Side-chain changes in a nanobody directed at a Leptospira nucleotidyltransferase domain

The target is a nucleotidyltransferase domain protein from Leptospira wolbachii: MAGLFFFQNRDVLKMIQNEIKEKLRQIAKSHEKDGLEIIGYFGSFATNSENNKSDLDVLFRTTKIAADKYPGWKIFNLYEEVRKELEEEFKLKVDLADIDALTEIGKKYIIPSVVYV

The starting binder, a nanobody numbered sequentially along its chain, is: QVQLQESGGGLVQAGGSLRLSCAASGHSIIGYIMGWFRQAPGKEREFVGAIKGNGEILSYADSVKDRFTISRDNAKNTVYLEMNNLKPEDTAVYYCAARPSAVISGSGRIGEEYWGQGTQVTVSS

Predicted structure:
Amino acid sequence: MAGLFFFQNRDVLKMIQNEIKEKLRQIAKSHEKDGLEIIGYFGSFATNSENNKSDLDVLFRTTKIAADKYPGWKIFNLYEEVRKELEEEFKLKVDLADIDALTEIGKKYIIPSVVYV
Amino acid sequence: QVQLQESGGGLVQAGGSLRLSCAASGHSIIGYIMGWFRQAPGKEREFVGAIKGNGEILSYADSVKDRFTISRDNAKNTVYLEMNNLKPEDTAVYYCAARPSAVISGSGRIGEEYWGQGTQVTVSS
Repeated sequence: MAGLFFFQNRDVLKMIQNEIKEKLRQIAKSHEKDGLEIIGYFGSFATNSENNKSDLDVLFRTTKIAADKYPGWKIFNLYEEVRKELEEEFKLKVDLADIDALTEIGKKYIIPSVVYV
Repeated sequence: QVQLQESGGGLVQAGGSLRLSCAASGHSIIGYIMGWFRQAPGKEREFVGAIKGNGEILSYADSVKDRFTISRDNAKNTVYLEMNNLKPEDTAVYYCAARPSAVISGSGRIGEEYWGQGTQVTVSS
């Protein structure tokens, strides 16, 4: 009884993380042509401390493709499109974080906790 | 909430240089992508350039590439636009803008944007 319950508990945790990674990979692949790369997720979902009010925190970057395709402030149209797509997929509030906008302090606390996709 | 104030505009001869400043207050701009825009009389506001929180340039408009340089001083909570080899077509009101990049500390929500009141730059031939 105890061994079976312990095994099922670990399998459920793996399924949740694998589901997040798979959905992130699918959306990342559809936006390769736009120059937006999803690096991974962090925060409460990455540390398994999430609750029913937790946001999904997604780490991303953009490339020259995005800069050329979305000049000026149009780049934020791409961010909002991806953020809304992620919210629809996960049924959760989603925050995006640009790895190239992180401070030294932000990098210290975010990067070690990232679950990479 | 971020409040932005541009300064440093004025009248300058063609071929000259000018440096604009954008002082921010209310929040640190570290978690913001900062941009410069301009609006000439009778025209729509157009993008000039933008700089990420880490100091990396996001992009410049083709019309100002190699002549304008954006920098930021996060300790002074200020963004700069250094304009060189100015041309009469650079005459406009220049605006500083900020949009959060959804970082954990000090940032607003994605989609919020803040604008300064603008500063006039006039380039005479």

All structures and binding outcomes described here are computed predictions, not measurements.

The first mutant combines Lys52→Asn in the binder's CDR2 with Ser101→Trp in CDR3. Lys52 forms a salt bridge with target Asp100, while Ser101 grazes target Leu96, Ala97, Asp98 and Ala101. The predicted effect is a looser hold than that of the starting design, which remains the reference. No reliable pose emerges, but asparagine cannot supply the charge for a salt bridge, and tryptophan may be too bulky beside the target strand.

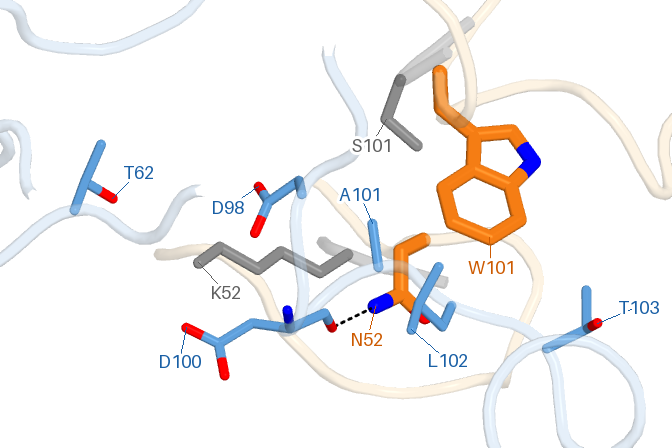
Ser101→Trp and Lys52→Asn near target Asp98 and Asp100, with old side chains gray, new ones orange and target residues blue. The close-ups each come from a single predicted structure, whose polar contacts are dashed; the text goes by what most predictions agree on, which may be fewer bonds.

The second mutant carries Gly53→Met, Asn54→Arg, Arg99→Ile and Ile104→Met. In CDR2, Gly53 brushes target Asp100 and Asn54 hydrogen-bonds to its backbone. In CDR3, Arg99 lies against target Trp73 and Phe76, and Ile104 has no steady partner. Against the reference, this mutant likely loses on binding. Its placement is uncertain, though losing Asn54's hydrogen bond or Arg99's long side chain could contribute.

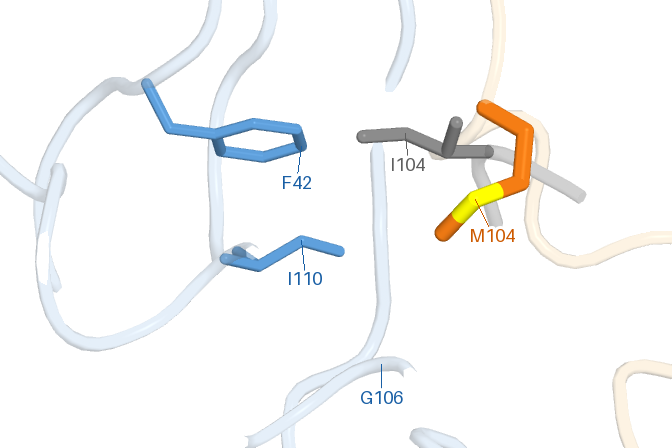
Ile104→Met with target Phe42, Gly106 and Ile110.

Gly31→Ser and Ser101→Ala come next. Gly31, in CDR1, has no regular contact, and Ser101 only skims the target around Asp98. The pair merits attention because it greatly improves predicted binding, and it becomes the reference. Ser31 hydrogen-bonds to the backbone of target Ala101, and the binder's Ala101 makes a backbone-to-backbone hydrogen bond with target Asp98. Binder Ile30, Ile33 and Ser59 also gain contacts, with target Leu102, Tyr79 and Gly72 respectively. A small, nonpolar side chain may let CDR3 settle against the strand, although the two changes cannot be credited separately.

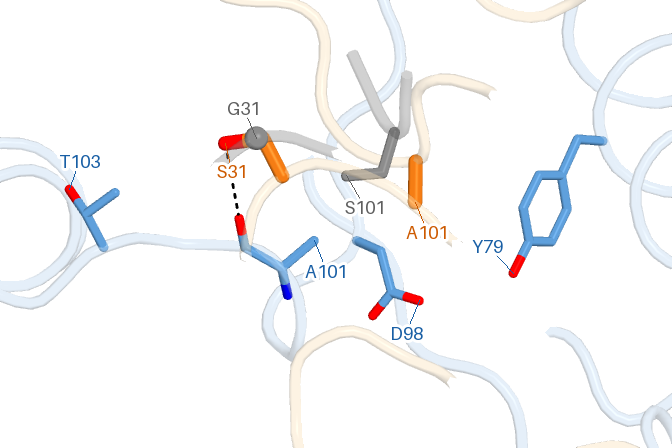
Ser101→Ala and Gly31→Ser with target Tyr79, Asp98 and Ala101.

Two CDR3 changes follow, Pro100→Arg and Ile110→Leu. Pro100 scarcely reaches target Phe76, and the binder's Ile110 rests on target Tyr79. This mutant should bind far more tightly than the reference, and replaces it. Arg100 still only grazes Phe76, but Leu110 now contacts target Tyr79, Arg83 and Leu96. Binder Asn54 gains a hydrogen bond to target Asp100, while binder Arg109 loses both a salt bridge with target Asp95 and an unfavorable approach to target Lys93. Leucine, branching farther from the backbone, plausibly fits better between helix and strand; removing proline may also relax the loop.

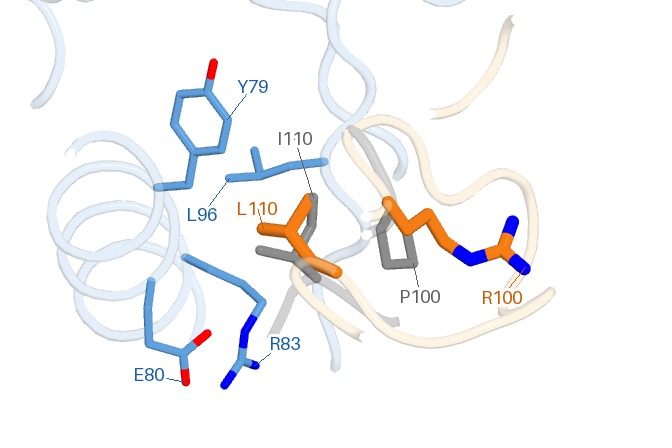
Ile110→Leu and Pro100→Arg with target Tyr79, Arg83 and Leu96.

The next mutant combines Ile30→Leu, Leu58→Ala, Arg99→Ile and Leu110→Phe. Ile30 touches target Leu102 and Thr103, Leu58 in CDR2 meets target Ala67 and Ile75, Arg99 covers target Trp73 and Phe76, and Leu110 sits among target Tyr79, Arg83 and Leu96. The modelled hold becomes much looser. With no dependable pose, and every change altering a packing residue, the loss cannot be assigned to any one.

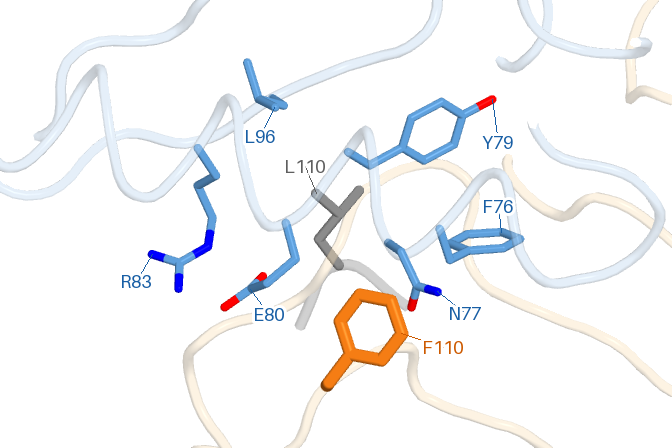
Leu110→Phe laid onto the earlier design's pose, with target Phe76, Tyr79, Arg83 and Leu96.

Gly111→Arg and Glu113→Asp alter CDR3 residues that lightly touch target Phe76 and Trp73, respectively. This pair likely loses to the reference on binding by a wide margin, and the complex cannot be modelled with confidence. Glycine may provide clearance or a backbone shape that arginine cannot, though shortening the glutamate may matter too.

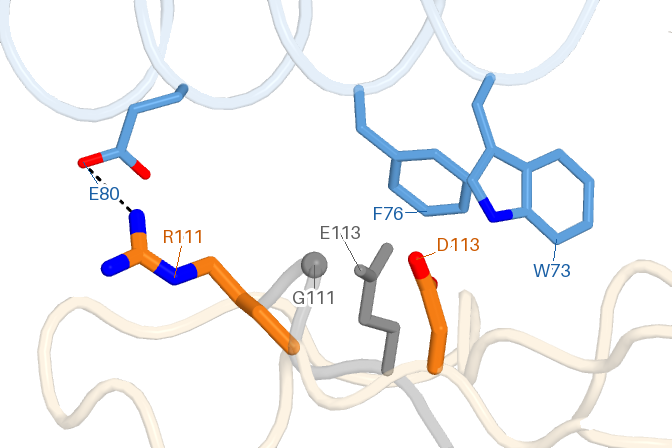
Glu113→Asp and Gly111→Arg with target Trp73, Phe76 and Glu80.

Another mutant carries Ile33→Leu, Leu58→Ile, Ala102→Ile and Val103→Ile. Ile33, in CDR1, contacts target Trp73 and Phe76, and Leu58 contacts target Ala67 and Ile75. In CDR3, Ala102 lies on target Ala97 and Ala101, while Val103 rests on target Asp95 and pairs its backbone with target Leu96. Conservative as they look, the changes severely impair predicted binding. Leu33 keeps its partners, but Ile58 loses Ile75, Ile102 trades Ala101 for Leu102, and Ile103 lacks the backbone hydrogen bond. Extra bulk may push CDR3 away from the strand.

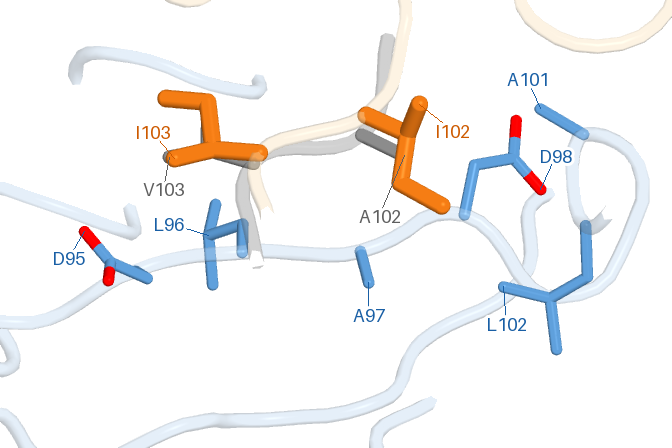
Ala102→Ile and Val103→Ile with target Asp95, Leu96, Ala97 and Asp98.

Ile30→Val, Tyr32→Phe, Glu56→Asp and Ser107→Gln are tested together. Ile30 touches target Leu102 and Thr103, Glu56 in CDR2 lies near the like-charged target Asp100, and Tyr32 and Ser107 have no lasting contacts. The mutant should bind more tightly than the reference, and all four changes are carried forward. Val30 retains only Thr103, Asp56 remains near Asp100, and Phe32 and Gln107 find no steady partner. These contacts do not explain the gain.

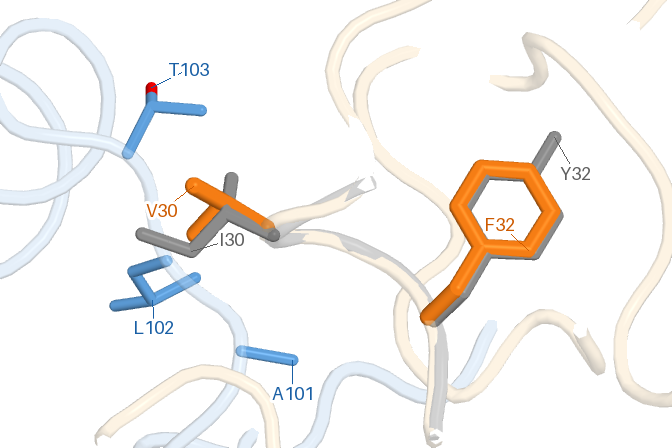
Ile30→Val and Tyr32→Phe with target Ala101, Leu102 and Thr103.

The following mutant pairs Ile33→Phe with Ile104→Val. Ile33 now rests on target Phe76, and Ile104 on target Ile110. The predicted hold is neither tighter nor looser, so the reference stays. Phe33 spreads across target Trp73, Phe76, Tyr79, Asp98 and Ala101, and Val104 keeps its partner, but binder Lys52 loses a hydrogen bond to target Thr62. The added packing and the lost bond may offset each other.

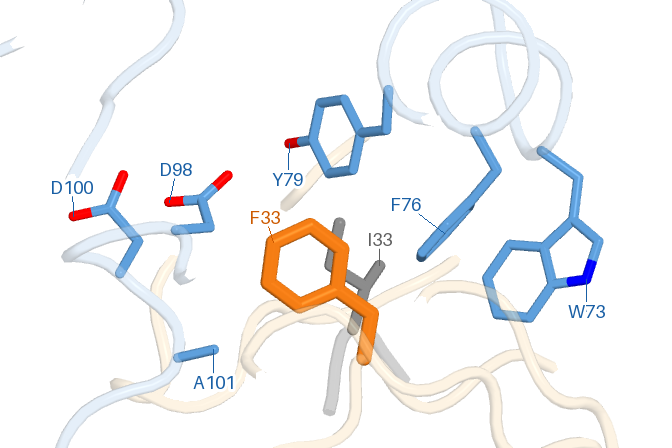
Ile33→Phe with target Trp73, Phe76, Tyr79, Asp98 and Ala101.

Ser59→Arg and Gly111→Asp introduce charges where the binder just brushes target Gly72 and Phe76, respectively. The mutant likely falls far behind the reference in binding. Arg59 reaches target Pro71, and Asp111 has no steady contact. Binder Ala101 gains packing on target Phe76 and Tyr79 but loses its backbone bond with target Asp98, and Leu110 leaves Tyr79. This suggests a displaced CDR3, again possibly from replacing the glycine.

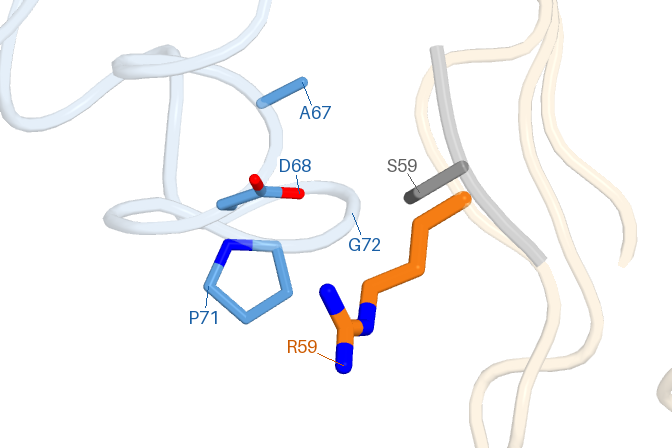
Ser59→Arg with target Ala67, Asp68, Pro71 and Gly72.

Next are Ala101→Leu and Leu110→Ile. The binder's Ala101 pairs its backbone with target Asp98, and Leu110 contacts target Tyr79, Arg83 and Leu96. Together the changes sharply reduce predicted binding. Leu101 keeps the backbone bond and adds packing that includes Phe76 and Tyr79, but Ile110 retains only Leu96. Binder Asn54 also loses its hydrogen bonds to target Asp100. The result is consistent with a preference for leucine at 110, and the larger residue at 101 may disturb neighboring loops.

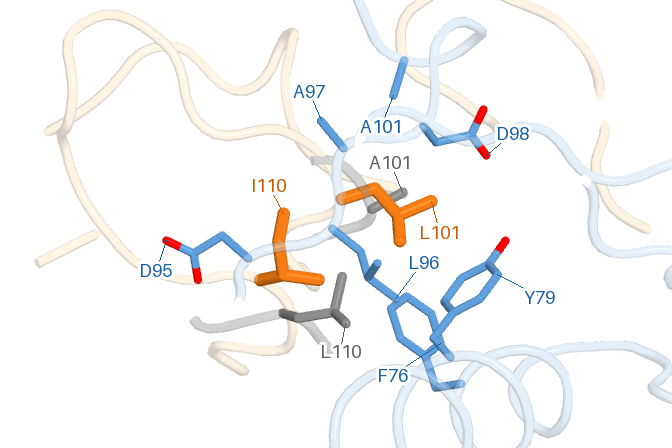
Ala101→Leu and Leu110→Ile with target Phe76, Tyr79, Leu96 and Asp98.

Ser31→Leu is then combined with Lys52→Val. Ser31 by now only grazes target Ala101, whereas Lys52 hydrogen-bonds to target Thr62 and forms a salt bridge with target Asp100. This mutant should bind much less tightly than the reference. Leu31 makes only glancing contacts, and Val52 touches Asp100 but provides neither polar interaction. As with asparagine earlier, removing the positive charge beside an aspartate is a plausible cause.

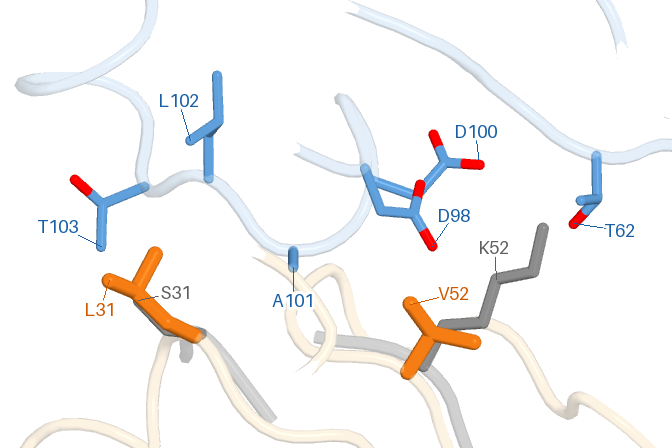
Lys52→Val and Ser31→Leu with target Thr62, Asp100, Ala101 and Leu102.

Leu58→Val and Gly111→Leu change a residue lying against target Ile75 and one skimming target Phe76. The computed hold is far looser. Val58 no longer reaches Ile75 and only brushes target Ala67 and Gly72. Leu111 contacts target Phe76, Tyr79 and Glu80, while its neighbor Leu110 loses Tyr79. Valine seems too short at 58, and a side chain at 111 may gain contacts at its neighbor's expense.

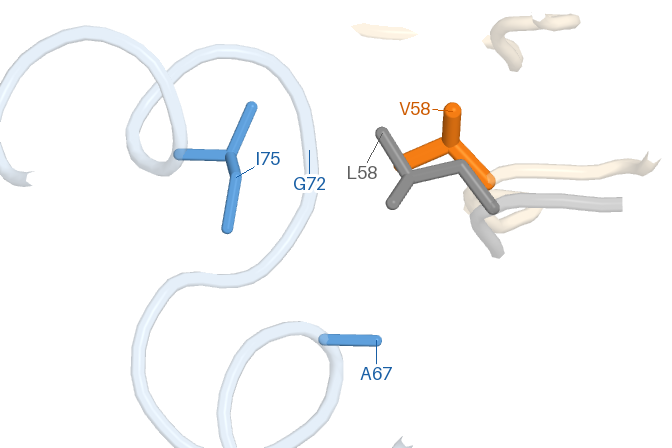
Leu58→Val with target Ala67, Gly72 and Ile75.

A further mutant carries Gly53→Pro, Ala102→Ile, Ile104→Ser and Leu110→Tyr. Gly53 grazes target Asp100, Ala102 lies on target Ala97 and Ala101, Ile104 meets target Ile110, and Leu110 occupies its site by target Tyr79, Arg83 and Leu96. Against the reference, it likely loses heavily on binding. The pose shifts: Pro53 meets target Ala101, Ile102 barely reaches the strand, Ser104 hydrogen-bonds to target Asp95, and Tyr110 lies on target Glu80. Binder Lys52 moves its salt bridge from target Asp100 to Asp98. The new contacts apparently fail to replace the original fit.

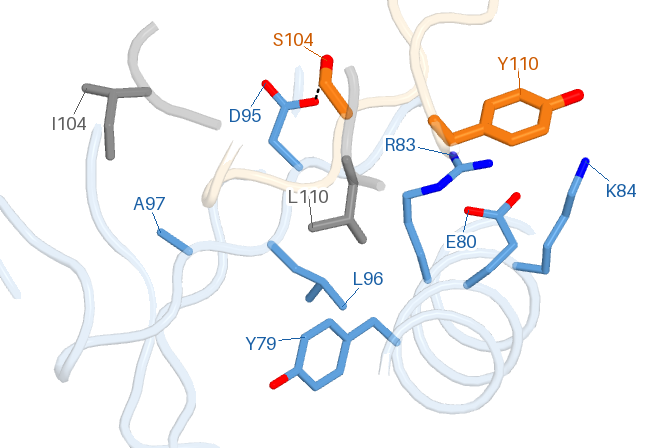
Leu110→Tyr and Ile104→Ser with target Tyr79, Glu80, Arg83 and Asp95.

Ser31→Asn, Leu58→Phe, Ala97→Tyr and Gly111→Asn each enlarge a binder residue. Ser31 and Gly111 lightly touch target Ala101 and Phe76, respectively; Leu58 rests on target Ile75, and the binder's Ala97, at the base of CDR3, on target Trp73. The set strongly impairs predicted binding and yields no trustworthy pose. Crowding against the target's helical face is possible, but no single change can be blamed.

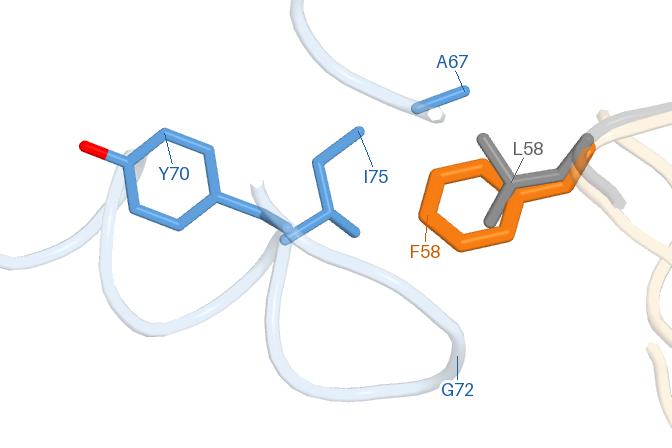
Leu58→Phe laid onto the earlier design's pose, with target Ala67, Tyr70, Gly72 and Ile75.

Gly106→Ser is paired with Leu110→Tyr. The backbone of binder Gly106 hydrogen-bonds to target Asp95, and Leu110 contacts target Tyr79, Arg83 and Leu96. The mutant should bind far more weakly than the reference. Ser106 hydrogen-bonds to target Asp55 and Asp95, and Tyr110 meets target Phe60, Phe76, Tyr79 and Leu96 but not Arg83. These seemingly favorable contacts leave the loss unexplained, although every mutant with an aromatic residue at 110 has fared poorly.

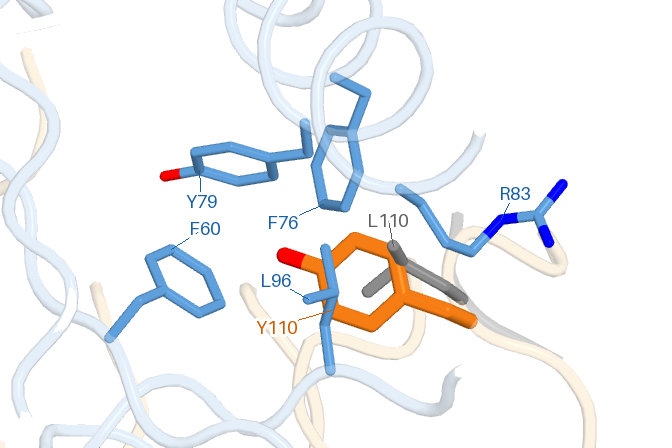
Leu110→Tyr with target Phe60, Phe76, Tyr79, Arg83 and Leu96.

Met34→Tyr and Arg99→Leu alter a CDR1 residue without steady target contact and the arginine lying on target Trp73 and Phe76. The predicted hold is much looser. Leu99 keeps both aromatic partners, and Tyr34 grazes Trp73. The backbones of binder Ser28 and Ile29 gain hydrogen bonds to target Thr103, while Val30 loses that residue and Leu110 loses target Arg83. Position 34 usually faces a nanobody's core, so tyrosine may reshape CDR1; leucine also lacks arginine's ability to form cation–π interactions.

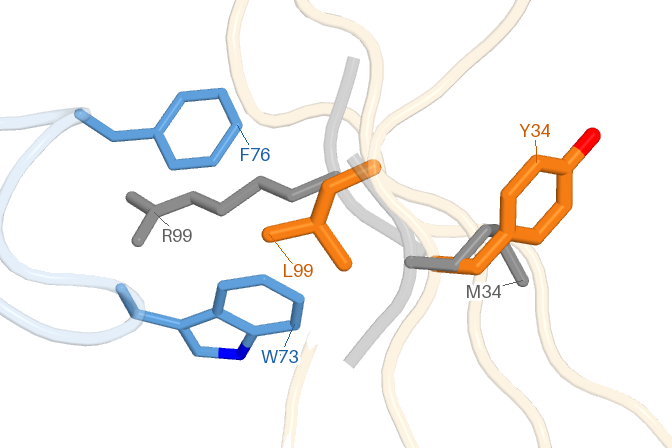
Arg99→Leu and Met34→Tyr with target Trp73 and Phe76.

The best design overall is the eighth mutant, which carries Ile30→Val, Gly31→Ser, Tyr32→Phe, Glu56→Asp, Pro100→Arg, Ser101→Ala, Ser107→Gln and Ile110→Leu. Its interface is modelled with confidence, and it is predicted to bind far better than the starting design. Its sequence is: QVQLQESGGGLVQAGGSLRLSCAASGHSIVSFIMGWFRQAPGKEREFVGAIKGNGDILSYADSVKDRFTISRDNAKNTVYLEMNNLKPEDTAVYYCAARRAAVISGQGRLGEEYWGQGTQVTVSS

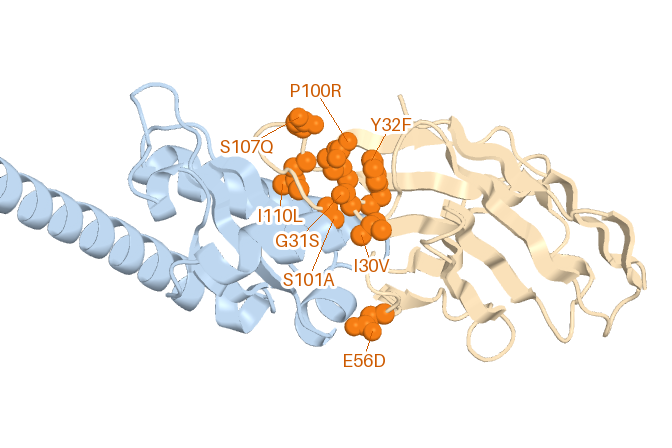
The final complex, with the target pale blue, the binder pale orange and side chains that differ from the start as orange spheres.

For this target, the predictions favor a CDR3 that runs closely along the strand from Asp95 to Asp98. Compact binder residues at 101 to 103 (Ala, Ala, Val) allow backbone pairing with target Asp98 and Leu96, supported by the backbone of binder Gly106 at target Asp95. Leucine is preferred at binder position 110, against target Tyr79, Arg83 and Leu96, with glycine beside it. Target Asp100 is best served by a positive lysine at 52 and a hydrogen-bonding asparagine at 54. On the helical face, Leu58 reaches target Ile75, and Arg99, Ala97 and a hydrophobic residue at 33 cover target Trp73 and Phe76, while framework Phe37 and Phe47 meet target Trp73 and Gly72.

The predictions disfavor losing the charge at 52 or 99, enlarging the small residues at 101, 102 or 111, and replacing either leucine with an aromatic or β-branched residue. Because every mutant combines changes, these preferences remain inferences. Across the series, added contacts seldom compensate for disturbed backbone pairing or displaced neighbors.